# Designing a helical minibinder against a thiamine phosphate synthase/TenI domain protein

A proline lodged within a helix marks the site on this target, a thiamine phosphate synthase/TenI domain-containing protein from a Gammaproteobacteria bacterium. Around it, hydrophobic side chains mingle with mostly acidic ones.

Target sequence: MDLPKIYPITPETDTFENLLTAISRSASNNFSVFQYRRKNLDESRVKEELDLLEPIAVELNISVIVNSYHQSNLISRFSGLHLNGIDLKGSKKRLVEKNKFFGISCHDEKDIKKAEILDADYIFLSPVNKTSSHQNQKPLGWKKFYELTNETKLPVYALGGLGKEDLFKAEENGAYGIAGISRFWSY

The starting binder has 63 residues and contacts the site through two helices: HLRRLTRRMLRIYLKLVAAIIDEARRRADDDDDDDAIAKARRRLAELRKIFARAFARLRRRYG

Predicted starting complex, target first:
Amino acid sequence: MDLPKIYPITPETDTFENLLTAISRSASNNFSVFQYRRKNLDESRVKEELDLLEPIAVELNISVIVNSYHQSNLISRFSGLHLNGIDLKGSKKRLVEKNKFFGISCHDEKDIKKAEILDADYIFLSPVNKTSSHQNQKPLGWKKFYELTNETKLPVYALGGLGKEDLFKAEENGAYGIAGISRFWSY
Amino acid sequence: HLRRLTRRMLRIYLKLVAAIIDEARRRADDDDDDDAIAKARRRLAELRKIFARAFARLRRRYG
């Protein structure tokens, strides 16, 4: 499984055209995998963005992982599914075929154990630091992050209040890599 | 549907072309990079091929 060390997630506020321009201008970095998550768009706009993305992703050799917030029929056209923490609660089995990426957002040991039962390929473990997106959540901090990563053999992405410069710190604390939104889409 | 998608994909392509040209001008002028124009020409040729194939896929699926 060729998962990247740097895992970008689409920002909500940019136009789709700007997002694809940023991917193409990041020529020196392997922008080979990213997560599509556009929660502020209605279903028809999401479908249009994914209709544009599919041919471009094929020609650029980009694996697109779609967030479970979006309709399931849109996910089968792409390289994987990322199950958000809300949808994790109701899930009983692996939701995509073995040839697709399956990732899960986790926040504590219970989530991690469920991700293992569901046969995930990787997990996000968040938030490491306080973020504007999670103002009411207590951050894990690196100590708790380290403890939780030692309880699984799954690849763990650190997420929450991080930039690309935090990769070495995350790896020192047991992460496979780092994930993020806006700071991961600029180049 | 095909017309709308084609217009948006063309807009994306043209923005990428402009960005590559602008970067090449900056490198040639500000960084004194003698190879900047040649590098840009190669990148534009590759981009044209990628997007020609992407447009063909779009037509095949929605045409």

Every structure and binding effect here is computed, not measured. Substitutions are always in the binder, and each design is compared with the parent, the best design up to that point.

## 1. R8->F and L16->F

Binder R8 forms salt bridges with target E17 and E48 and rests against L52, while binder L16 touches target T21 and S24. Together, these substitutions are predicted to weaken binding.

The ring at 8 lies against target E48 and L52, and the ring at 16 meets L20, S24 and L60. The added packing may not repay the lost salt bridges and a lost hydrogen bond from binder K15 to target N18.

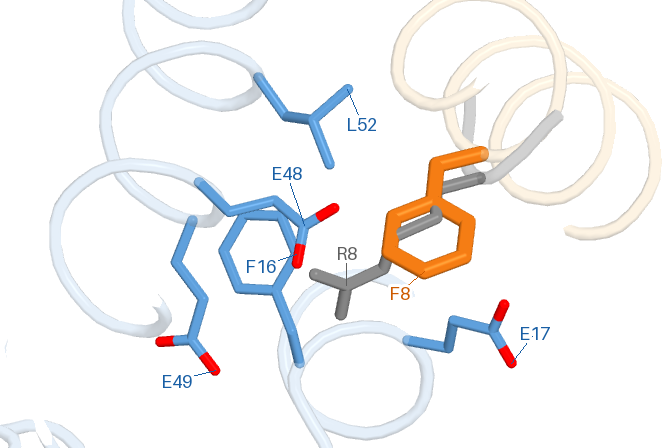
R8->F near target E17, E48 and L52, with the old side chain gray, the new one orange and target residues blue. Dashes in these pictures mark polar contacts in a single prediction; some don't hold up in repeat predictions, and the text doesn't count them.

## 2. R8->A and R57->S

Binder R8 pairs with target E17 and E48. On the second helix, R57 lies along target P55 and V58 and pairs with E59. Once alanine and serine replace them, the design is expected to be a much weaker binder.

No reliable pose emerges. Removing charge pairing and long side chains from both helices at once probably leaves too little grip.

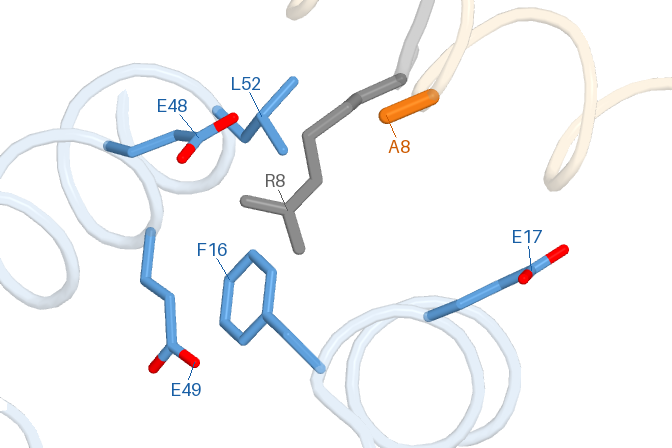
R8->A beside target E17, E48 and L52.

## 3. L16->K and E23->A

Binder L16 sits against target T21 and S24, and binder E23 forms a salt bridge with target R25. This variant is a far weaker predicted hit than the parent.

Its placement is uncertain. Lysine may be costly to bury where leucine packed, and alanine cannot pair with an arginine.

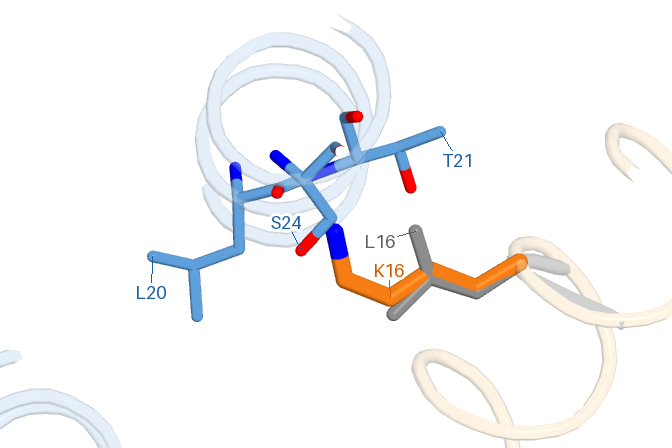
L16->K near target L20, T21 and S24, with the variant overlaid on the parent's pose.

## 4. R11->E and I50->F

Binder R11 pairs with target E17, while I50 nestles against target E59 and L60. The modelled interaction loses much of its strength.

No dependable binding mode is found. Repulsion from target E17 or crowding by the larger ring could each be responsible.

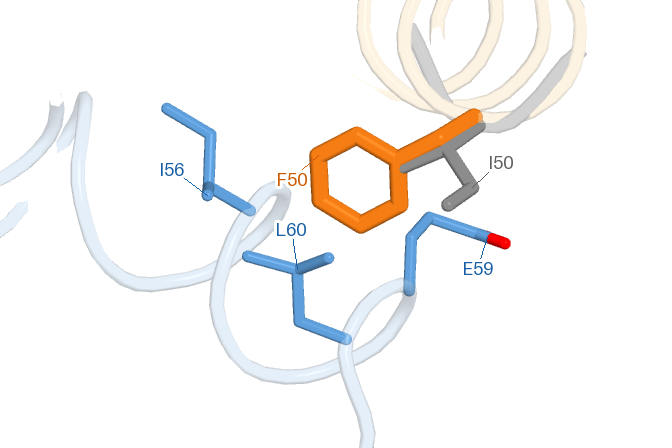
I50->F near target I56, E59 and L60, superimposed on the parent's pose.

## 5. R43->F and R57->E

Binder R43 only grazes target R25, whereas R57 contacts target P55, V58 and E59. In this variant, predicted binding is far weaker than in the parent.

The complex is too uncertain to inspect. Glutamate facing target E59 is a plausible cause, consistent with the other design that removes R57, though neither changes it alone.

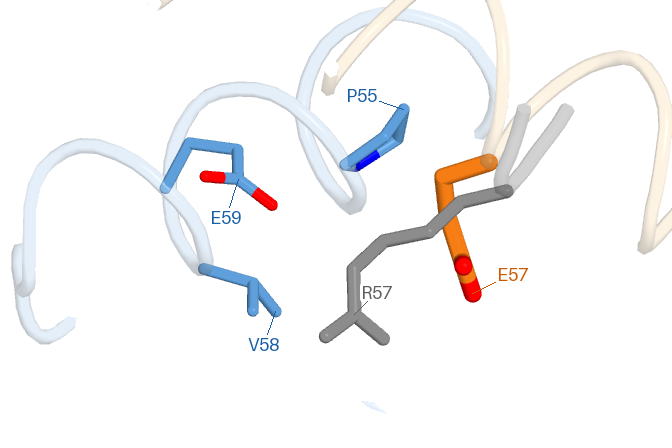
R57->E beside target P55, V58 and E59.

## 6. K15->F and A54->V

Binder K15 hydrogen-bonds to target N18, and A54 sits against target P55 and I56. With both substitutions, the design becomes a much tighter binder in the prediction, and it is the new parent.

Binder F15 lies against target E17, V54 reaches E59 as well as P55 and I56, and binder I12 picks up target F16. Fuller packing seems to outweigh the losses, which include the N18 hydrogen bond and binder R11's salt bridge to E17. Neither substitution can be credited alone.

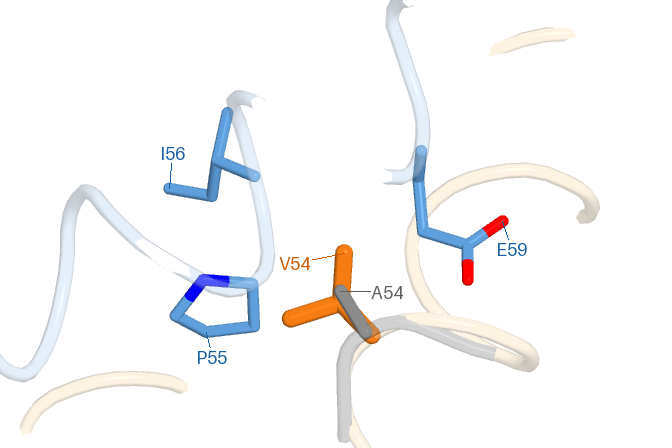
A54->V with target P55, I56 and E59.

## 7. R8->E and F15->Y

Binder R8 still pairs with target E17 and E48, and F15 rests on E17. This variant is computed to be a comparable hit to the parent, which stays in place.

Binder E8 keeps contact with target L52 but brings a like charge near E48. Y15 retains the packing and adds a hydrogen bond to target N18. That bond may offset the charge reversal, or the salt bridges may matter less than they appear to.

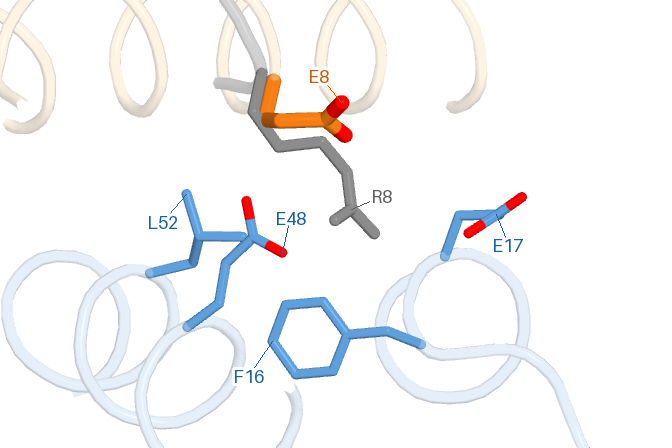
R8->E near target E17, E48 and L52.

## 8. M9->W and R61->G

Binder M9 fits against target L52 and I56. R61 pairs with target E54 but also lies near the positive R77. The predicted interaction loses a great deal of strength against the parent.

No convincing pose remains. Tryptophan may be too bulky for methionine's place, while glycine gives up the salt bridge and tends to loosen helices.

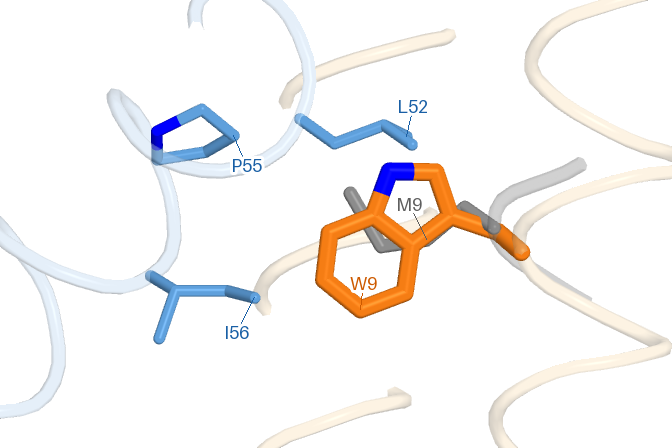
M9->W beside target L52, P55 and I56.

## 9. R4->F and L58->F

Binder R4 forms a salt bridge with target E48, and L58 touches target P55. In this variant, the modelled hold on the target is much weaker.

F4 merely rests against target E48, F58 spans L52 and P55, and binder L5 loses target D51. The rings may cost a useful charge pair and disturb neighboring packing.

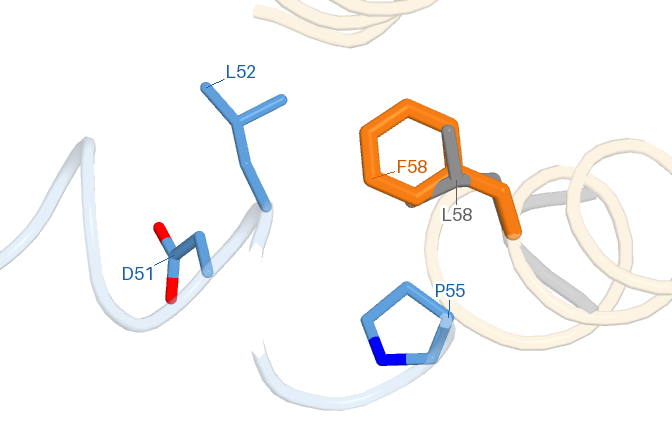
L58->F near target D51, L52 and P55.

## 10. I12->R and E23->Q

Binder I12 sits among target F16, L20 and L52, while E23 now only brushes target R25. Once these substitutions are introduced, predicted binding falls sharply.

The binder has no well-defined position. Since E23 makes so little contact, placing a charge in the hydrophobic patch is the likelier cause.

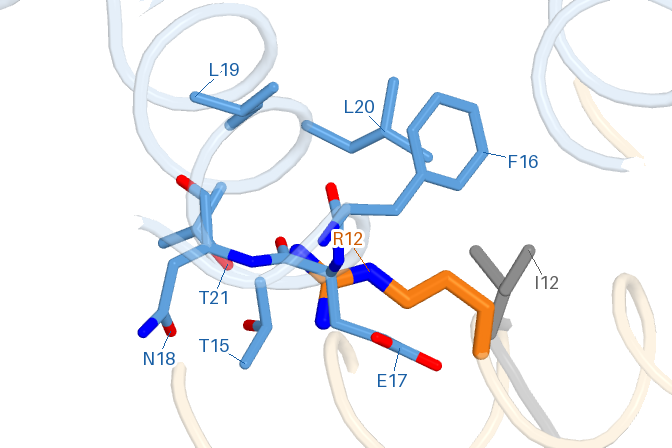
I12->R near target F16, E17 and L20, with the variant laid over the parent's pose.

## 11. R4->V and R8->Y

Binder R4 and R8 both pair with target E48, and R8 also reaches E17 and L52. This variant is predicted to be a far weaker hit.

V4 scarcely reaches the target. Y8 packs broadly and hydrogen-bonds to target R45, but binder I12 loses target L52. Leaving E48 without either arginine may cost more than the ring supplies.

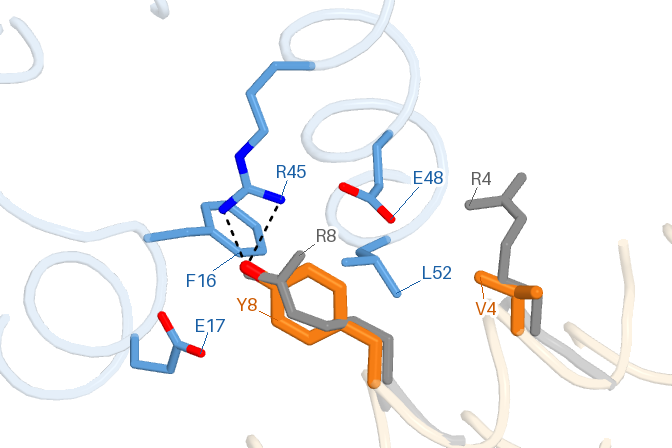
R4->V and R8->Y near target E17, R45, E48 and L52.

## 12. I12->R and F15->H

Binder I12 contacts target F16, L20 and L52, and F15 covers part of target E17. The computed interaction loses considerable strength.

Again no trustworthy pose appears. The same result with a different accompanying substitution strengthens the suspicion against arginine at 12, although histidine may contribute.

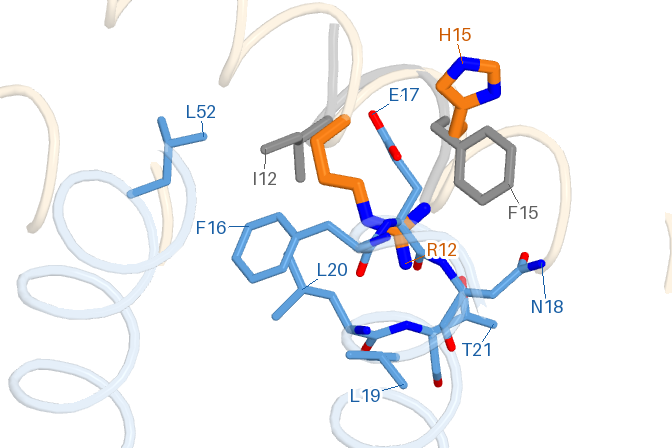
I12->R and F15->H near target F16, E17, L20 and L52, overlaid on the parent's pose.

## 13. E23->D and Y62->F

Binder E23 makes only glancing contact with target R25, and Y62 hydrogen-bonds to target D51. In this variant, predicted binding is stronger, and the design becomes the parent.

The shorter D23 forms a salt bridge with target R25, and F62, lacking the hydroxyl, packs against D51. Either change could explain the gain, which comes even as binder I12 loses target L52 and binder L58 loses P55.

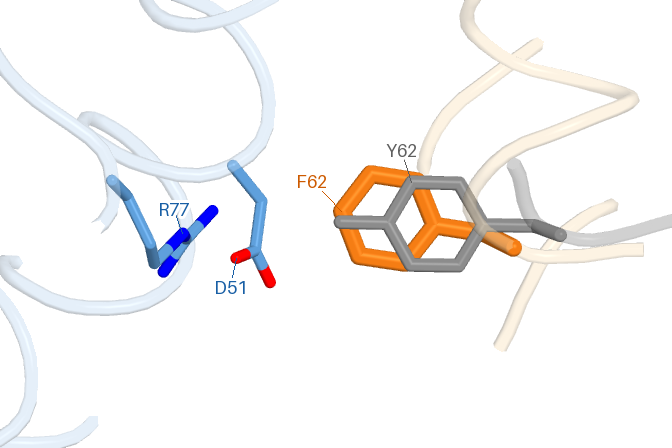
Y62->F beside target D51 and R77.

## 14. I12->L and F62->N

Binder I12 now touches target F16, E17 and L20, and F62 leans on target D51. With these substitutions, the design is expected to be a weaker binder.

L12 loses target F16, and N62 finds no lasting partner. Binder H1 and R43 also lose their hydrogen bonds to the target. Isoleucine's branching, the ring at 62, or both may help seat the helices.

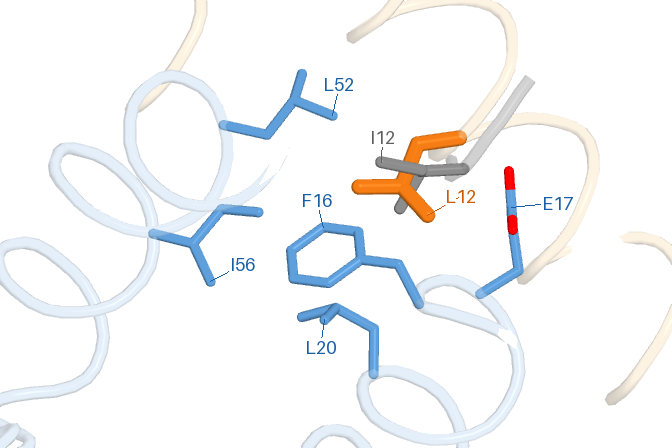
I12->L among target F16, E17, L20, L52 and I56.

## 15. H1->Y and L16->Q

Binder H1 hydrogen-bonds to target D51, while L16 rests against target L20 and T21. This variant is a much weaker hit in the prediction.

Y1 keeps the hydrogen bond. Q16 bonds to target S24 and touches T21 and R25 but leaves L20. Binder I12 also loses target F16, and D23 loses its salt bridge. The new polar contact probably cannot replace that packing and charge pairing.

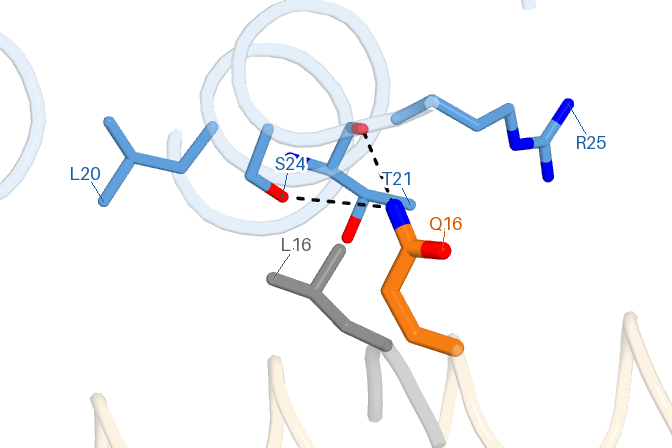
L16->Q near target L20, T21, S24 and R25.

## What this target wants from a binder

Design 13 is the best overall, carrying K15->F, E23->D, A54->V and Y62->F. Its interface is modelled with confidence, and its predicted binding is far stronger than that of the starting design.

Final sequence: HLRRLTRRMLRIYLFLVAAIIDDARRRADDDDDDDAIAKARRRLAELRKIFARVFARLRRRFG

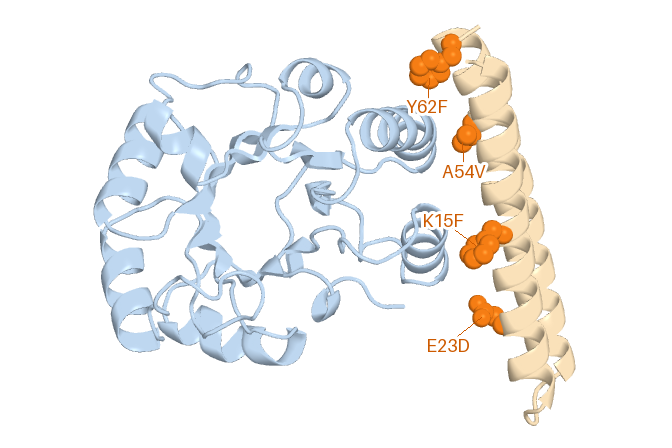
The final complex, with the target pale blue, the binder pale orange and side chains that differ from the start as orange spheres.

Because substitutions come in pairs, preferences at single positions are inferences. The predictions favor a center of moderately sized hydrophobic side chains: binder L5 and M9 over target L52, I12 and L16 over the patch formed by target F16 and L20, I50 against target L60, and V54 against target P55 and I56. Aromatic rings suit binder position 15, beside target E17, and position 62, beside target D51.

Around that center, they favor complementary charges: binder R8 and R11 toward target E17 and E48, R53 and R57 toward target E59, R61 toward target E54, and D23 toward target R25. Position 8 has some latitude, since glutamate is tolerated there alongside Y15.

The predictions argue against charged or polar residues at binder positions 12 and 16, and against removing R4 or R57. Extra bulk is no general remedy either, as designs with large rings at 4, 8, 9, 16, 50 or 58 all have weaker predicted binding.